Scientist: The target is a bacterial ACT domain-containing protein.

Target sequence: MLILTAVGPDKPGMAHALAQILFESGCNIEDTTMTRLSGQFSMILVVEPPAAVTAEELTMRTGALRLSHGLVVDVVEAIESPTELEEAPRYMLTAYGPENTGLLARLTGVLSELQVNVTDVQTRVASAGTVYVMFLEVELPSGLSREVLESKLQQSAPDLQVSLRAIDEETL

Starting minibinder: DFEDLFELFDDFWSDLFDEMDEIIDELVDAIDNNGDFDDVFEEVADDYVRLKYLYYRGRRIFRRHLRELRRRR

Folding the sequences together gives this model.
Amino acid sequence: MLILTAVGPDKPGMAHALAQILFESGCNIEDTTMTRLSGQFSMILVVEPPAAVTAEELTMRTGALRLSHGLVVDVVEAIESPTELEEAPRYMLTAYGPENTGLLARLTGVLSELQVNVTDVQTRVASAGTVYVMFLEVELPSGLSREVLESKLQQSAPDLQVSLRAIDEETL
Amino acid sequence: DFEDLFELFDDFWSDLFDEMDEIIDELVDAIDNNGDFDDVFEEVADDYVRLKYLYYRGRRIFRRHLRELRRRR
Repeated sequence: MLILTAVGPDKPGMAHALAQILFESGCNIEDTTMTRLSGQFSMILVVEPPAAVTAEELTMRTGALRLSHGLVVDVVEAIESPTELEEAPRYMLTAYGPENTGLLARLTGVLSELQVNVTDVQTRVASAGTVYVMFLEVELPSGLSREVLESKLQQSAPDLQVSLRAIDEETL
Repeated sequence: DFEDLFELFDDFWSDLFDEMDEIIDELVDAIDNNGDFDDVFEEVADDYVRLKYLYYRGRRIFRRHLRELRRRR
């Protein structure tokens, strides 16, 4: 299993160009996600190559995309084999409060201590730089309840208004 | 084929990300323009979670189609 990361300009055809090389190399795309930020396109792919195709070979084959598309591709071997995927409950952690240095670091520090994985981050500064707004997507580990997480966050960041919402079918 | 599938979902996800960004920006504008933003905050948070759910649903559908394409290879 290989992990590919790709970054380049947010233009049509970027993902297609990468996928075409993978297809021509005999690779199977097992999963992918993408995001856009500040006119940049980024993508992560989980790829199963044929036995004869190495990470080094895919690096060489995708390397031309830098010149043709401005797309930088990195290829690494997966650290762990995903033989069984643990489904973690997903929540949206929303927070706002007085802007000061290190709010995101402080909040994510609490999450790290609790083994909570952060899967997405959106932040804004409002009210002439005096209010910080955070939208974090998190995955809770087995044995941690929403209520315990909320309590710990309130203890560690009492200057923030924090709430948790489950990301599930009921929110439609 | 793979190329058509990927472009379709890329367009879908790009539209979702644009909408997510827009609703957070609307919240920021509400904070900037009046101090009574608690209800707006709750509405935006609910809408954002709904968009996240649609994102994950789209990922599940996309992965299903990827598996279908593999069977046809």

Every structure and outcome here is computed, with no lab measurement behind it.

Can I order E3A, F37V and R59L without losing predicted binding? Binder Glu3 touches target His16, Phe37 rests on target Tyr96, and Arg59 bonds to target Asp31, Thr32 and Thr33.

Colleague: Yes, predicted binding holds steady. Ala3 and Val37 keep their partners, while Leu59 gives up the polar bonds, suggesting they are dispensable. The starting sequence remains the working design.

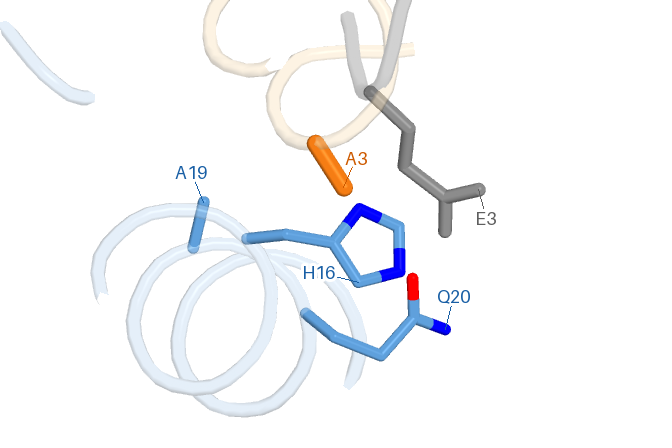
E3A near target His16, Ala19 and Gln20, with old side chains gray, new ones orange and target residues blue. Here and below, any dashes link polar atoms that lie close in one sampled model; a bond that most other predictions lack is treated as absent in the text.

Scientist: Say whether F17N, V49A and Y56H raise predicted binding. Phe17 covers target Met34 and Thr35, Val49 meets target Met92, Arg165, Ile167 and Thr171, and Tyr56 contacts target Arg90 and Glu137.

Colleague: They do, and this becomes the working design. His56 keeps both partners and the hydrogen bond to Glu137, Ala49 makes only light contact, and Asn17 makes none consistently. Binder Asp10 gains a salt bridge to target Arg36. Smaller side chains may help the helices settle, but the contacts don't explain the gain.

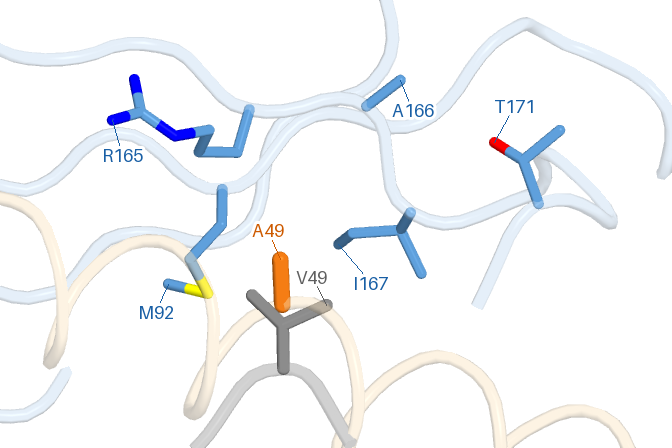
V49A beside target Met92, Arg165, Ile167 and Thr171.

Scientist: How does W13Q, F37V and F41H compare in predicted affinity? Trp13 grazes target Thr32, Phe37 touches target Tyr96, and Phe41 lies across target Thr94 to Tyr96 and Gln161 to Ser163.

Colleague: It outperforms the working design and replaces it. Gln13 hydrogen-bonds to the backbone of target Met34, and Val37 still touches Tyr96. His41 retains most of the packing and bonds to Thr94's side chain and backbone. Polar groups plausibly suit these exposed strands, though no single swap can take the credit.

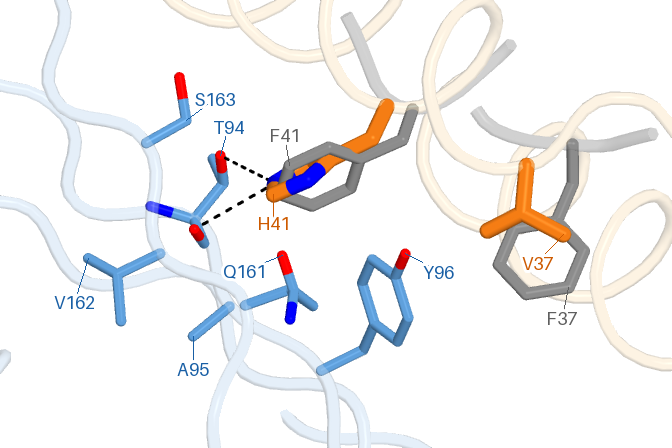
F41H and F37V near target Thr94, Tyr96, Gln161 and Ser163.

Scientist: If built, would A49E, R63Y and R70F be expected to beat the working design? Ala49 touches target Met92, Arg63 pairs with target Asp31, and Arg70 with target Glu30 and Glu48.

Colleague: Probably not; it is predicted to fall far short, and the binder shifts position. Tyr63 hydrogen-bonds to Glu30, Phe70 turns to target Phe23, and Glu49 lands near target Asp168. Lost salt bridges and like-charge repulsion could both contribute.

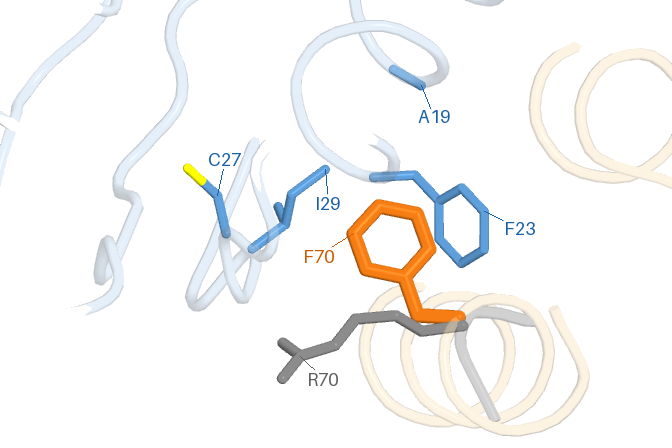
R70F near target Phe23, Cys27 and Ile29, with the old binder overlaid on the new pose.

Scientist: Briefly, how do H41S, D46F and R70F change modelled binding? His41 bonds to target Thr94, Asp46 pairs with target Arg165, and Arg70 with those target glutamates.

Colleague: They erode it. Ser41 hardly reaches Thr94. Phe46 lies against Arg165 and Phe70 against target Phe23, but that packing apparently cannot repay the lost polar bonds.

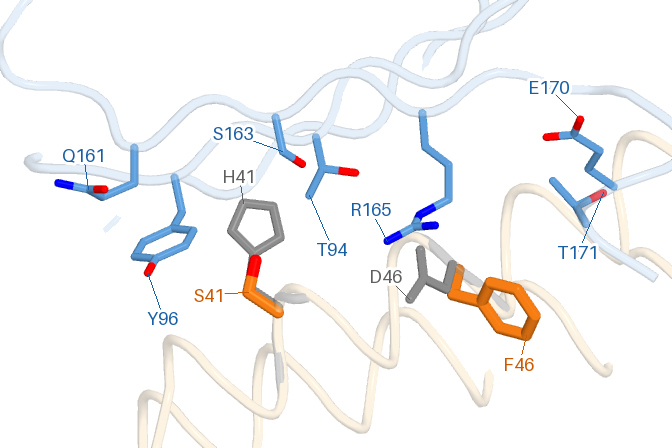
H41S and D46F near target Thr94, Tyr96, Arg165 and Thr171.

Scientist: Can I order E3F, Y48Q and K52R without a predicted loss? Glu3 bonds to target His16, Tyr48 rests on target Met92 and Phe135, and Lys52 bridges target Asp120 and Glu137.

Colleague: Yes, binding should stay level, so the working design stands. Phe3 spreads over target His16, Ala19 and Phe23, Gln48 keeps both partners, and Arg52 preserves the Glu137 salt bridge, which may suffice.

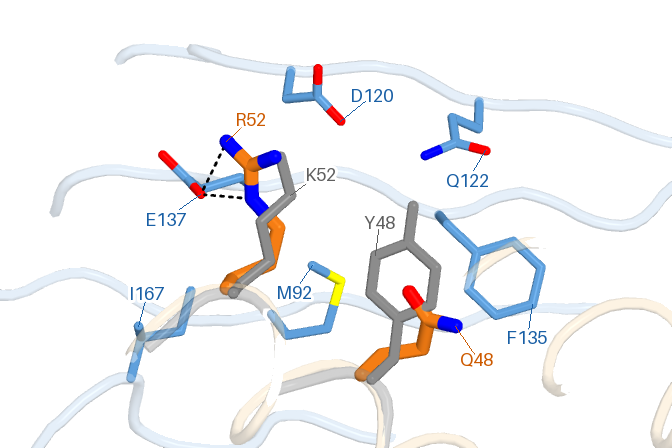
K52R and Y48Q near target Met92, Asp120, Phe135 and Glu137.

Scientist: Say whether V28D, F62L and R70S raise computed binding. Val28 sits on target Arg124 and Ala126, Phe62 on target Thr32, and Arg70 pairs with target Glu30 and Glu48.

Colleague: They don't; they lower it. Asp28 makes little contact, Leu62 loses Thr32, and Ser70 bonds to the backbone of target Ile29. Every Arg70 replacement so far accompanies a decline, hinting that its charge matters.

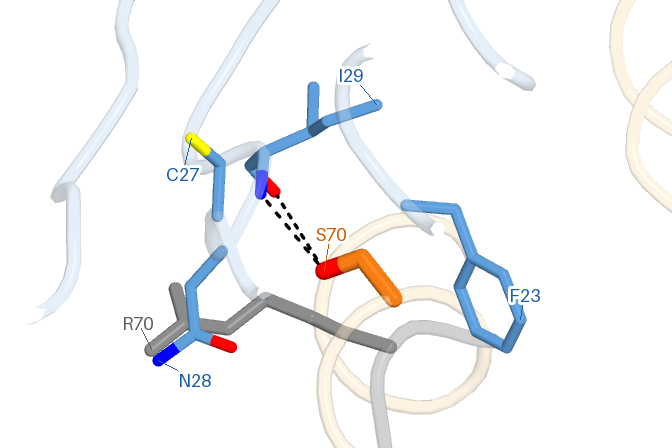
R70S near target Asn28 and Ile29, with the old binder overlaid on the new pose.

Scientist: How does D10S, D21V and R73L compare in predicted affinity? Asp10 pairs with target Arg36, Asp21 with target Arg124, and Arg73 brushes target Phe23 and Asn28.

Colleague: It falls short of the working design. Ser10 and Val21 barely reach the target, and Leu73 has no stable partner. Losing the acids that face those arginines is the likely cost.

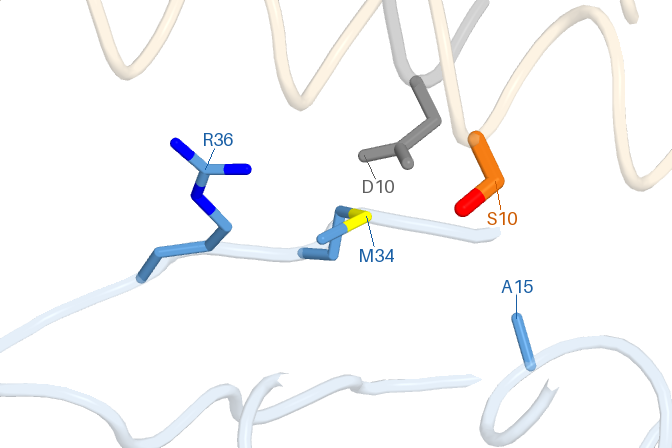
D10S beside target Ala15, Met34 and Arg36.

Scientist: Would V37I, D38I and K52Y be expected to bind better? Val37 touches target Tyr96, Asp38 hydrogen-bonds to it, and Lys52 bridges target Asp120 and Glu137.

Colleague: Probably not; the prediction is weaker. Ile37 keeps Tyr96, but Ile38 lets go. Tyr52 hydrogen-bonds to Asp120, yet a neutral ring presumably suits this acidic pair less well.

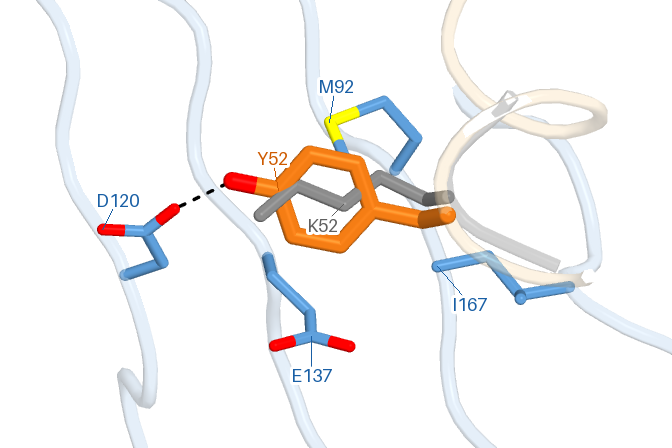
K52Y among target Met92, Asp120, Glu137 and Ile167.

Scientist: What do A45F, D46E and R63A do to modelled binding? Ala45 sits against target Thr94 and Arg165, Asp46 pairs with that arginine, and Arg63 with target Asp31.

Colleague: They erode it sharply. Glu46 keeps its salt bridge, while Ala63 loses the one to Asp31. Phe45 touches more of the target's strands but may wedge the helix away. Both variants lacking Arg63 fare much worse, though other swaps accompany each.

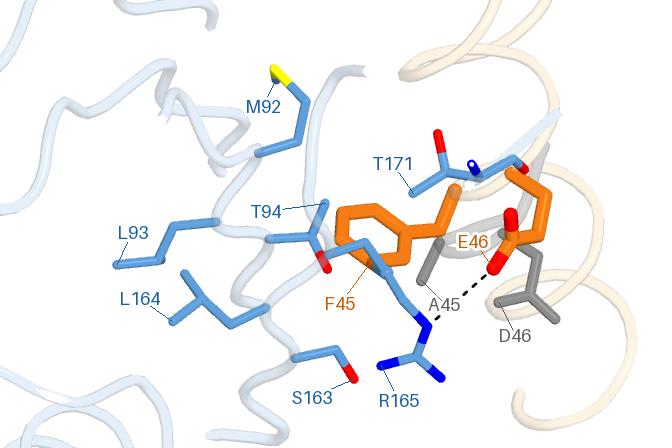
A45F and D46E near target Met92, Thr94, Ser163 and Arg165.

Scientist: Can I order D25Y, Y48M and R73I without losing predicted binding? Asp25 skims target Arg124, Tyr48 rests on target Met92 and Phe135, and Arg73 brushes target Phe23 and Asn28.

Colleague: Yes, it should hold, leaving the working design unchanged. Met48 keeps both partners, so a ring seems unnecessary there. Tyr25 and Ile73 make no lasting contact, but little is there to lose.

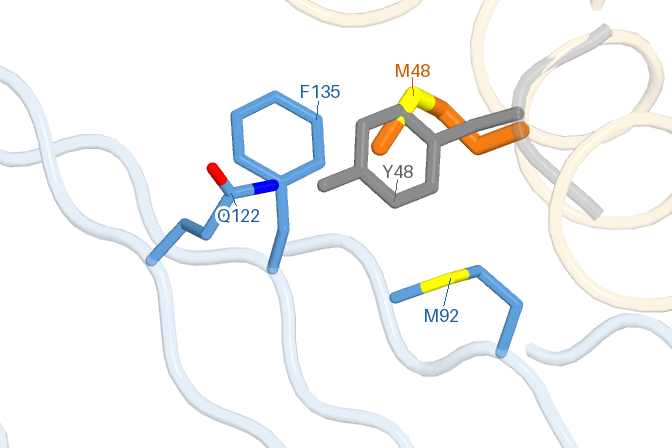
Y48M near target Met92, Gln122 and Phe135.

Scientist: Say whether L27A, E42D and L66Q raise predicted binding. Leu27 contacts target Tyr96 and Phe135, Glu42 grazes target Arg165, and Leu66 leans on target Asp31.

Colleague: They don't; they lower it greatly. Asp42 gains a salt bridge to Arg165, but Ala27 loses both rings and Gln66 only skims target Ile29. The leucines' hydrophobic bulk probably matters more than the added bridge.

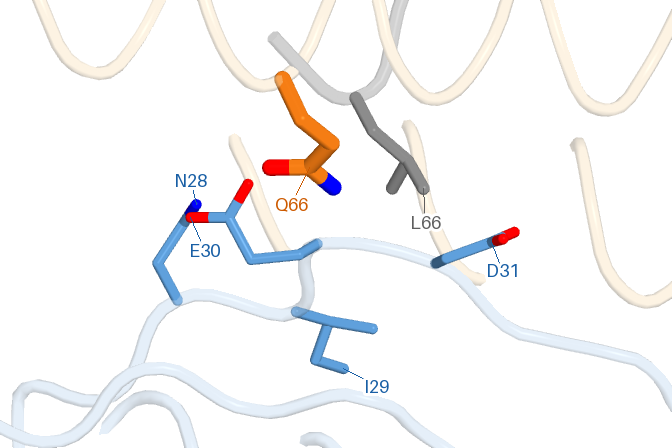
L66Q near target Asn28, Ile29, Glu30 and Asp31.

Scientist: How does F2L, Q13V and K52S compare in computed affinity? Phe2 covers target Ala19, Phe23 and Ile29, Gln13 bonds to target Met34's backbone, and Lys52 bridges target Asp120 and Glu137.

Colleague: It trails the working design. Leu2 retains only Phe23, Val13 touches Met34 without the bond, and Ser52 keeps only target Ile167. Again, losing the charge at 52 is a plausible cause.

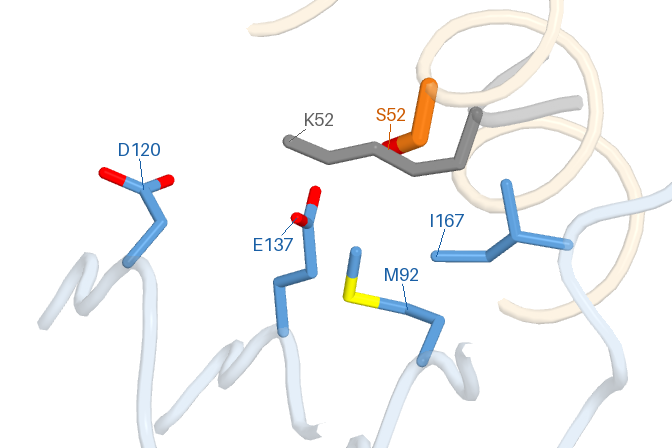
K52S near target Met92, Asp120, Glu137 and Ile167.

Scientist: Would K52R, Y53F and F62M be expected to beat the working design? Lys52 pairs with those same acids, Tyr53 lies on target Asp168 and Glu169, and Phe62 on target Thr32.

Colleague: Probably not; they are predicted to be even, so nothing carries forward. Arg52 keeps the Glu137 bridge, and Phe53 and Met62 retain their partners. Preserving charge and packing seems enough.

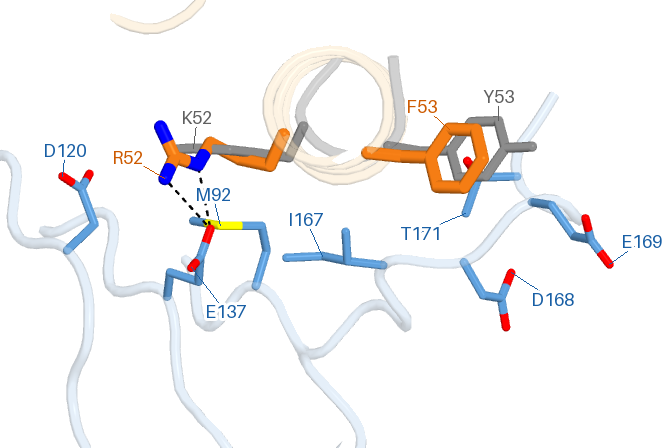
K52R and Y53F near target Asp120, Glu137, Asp168 and Glu169.

Scientist: How do F2Y, F6L and R59H change modelled binding? Phe2 covers target Ala19, Phe23 and Ile29, Phe6 meets target Ala15, Thr32, Met34 and Met43, and Arg59 bonds to target Asp31 and Thr32.

Colleague: They leave it about as is, and the working design stays. Tyr2 keeps Phe23 and bonds to target Asn28, while His59 hydrogen-bonds to both old partners. Leu6 packs only loosely; the contacts don't show why that is tolerated.

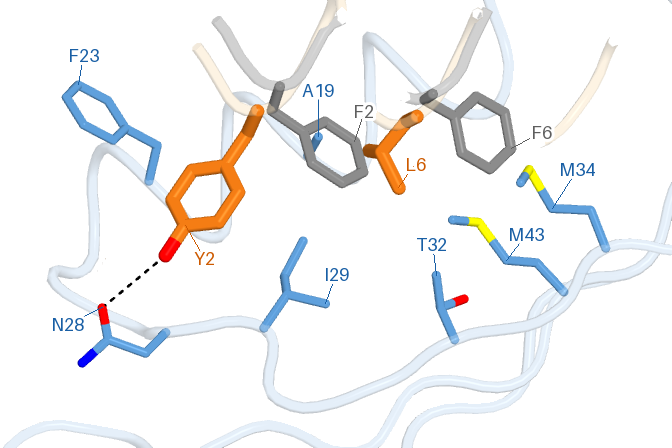
F6L and F2Y near target Phe23, Asn28, Met34 and Met43.

Scientist: Can I order I31M, A45N and Y53F without a predicted loss? Ile31 touches target Tyr96, Ala126 and Val131, Ala45 target Thr94 and Arg165, and Tyr53 target Asp168 and Glu169.

Colleague: No, binding likely drops. Met31 adds target Val133, Asn45 bonds to target Thr94 and Ser163, and Phe53 keeps its partners. Extra contacts don't explain a decline, though both enlargements of Ala45 accompany losses, suggesting limited room.

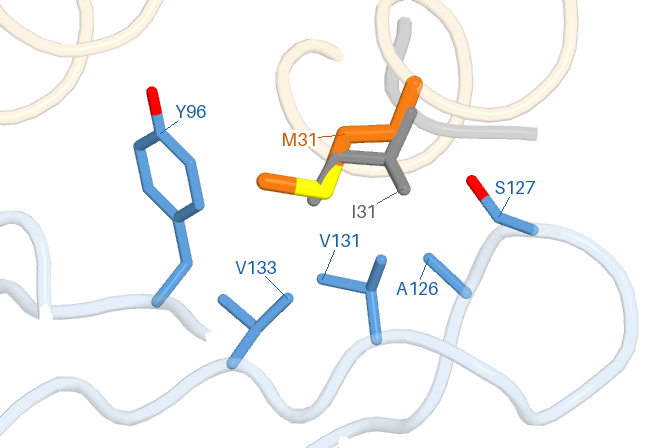
I31M near target Tyr96, Ala126, Ser127, Val131 and Val133.

Scientist: Which design comes out best, and what does this target want?

Colleague: The third variant, carrying W13Q, F17N, F37V, F41H, V49A and Y56H. It is predicted to bind far better than the start, with a confidently modelled interface.

Its sequence: DFEDLFELFDDFQSDLNDEMDEIIDELVDAIDNNGDVDDVHEEVADDYARLKYLYHRGRRIFRRHLRELRRRR

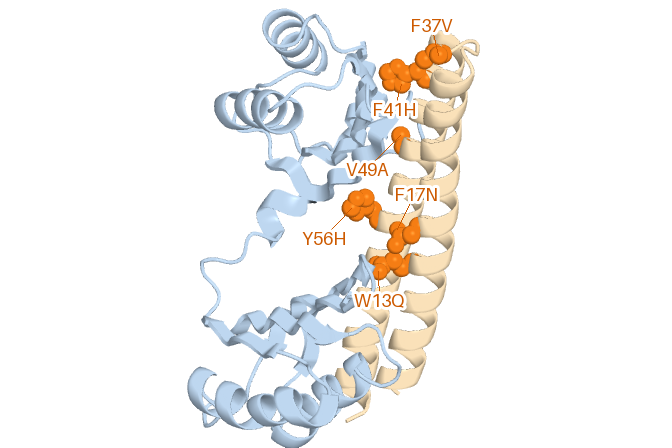
The final complex, target pale blue and binder pale orange, with side chains that differ from the start as orange spheres.

Colleague: Swaps come in groups, so each position's role is inferred. The predictions favor complementary charges: lysine or arginine at binder position 52 for target Asp120 and Glu137, Arg63 and Arg70 for target Asp31, Glu30 and Glu48, and binder acids at 10, 21 and 46 for target Arg36, Arg124 and Arg165.

They also favor hydrophobic binder residues at 27, 28 and 66, hydrogen bonds from Gln13 and His41 to target Met34 and Thr94, and small side chains at 45 and 49. Binder positions 3, 48 and 59 look tolerant. They disfavor trading those salt bridges for hydrophobic bulk, trimming Leu27, crowding position 45, or placing an acid beside target Asp168.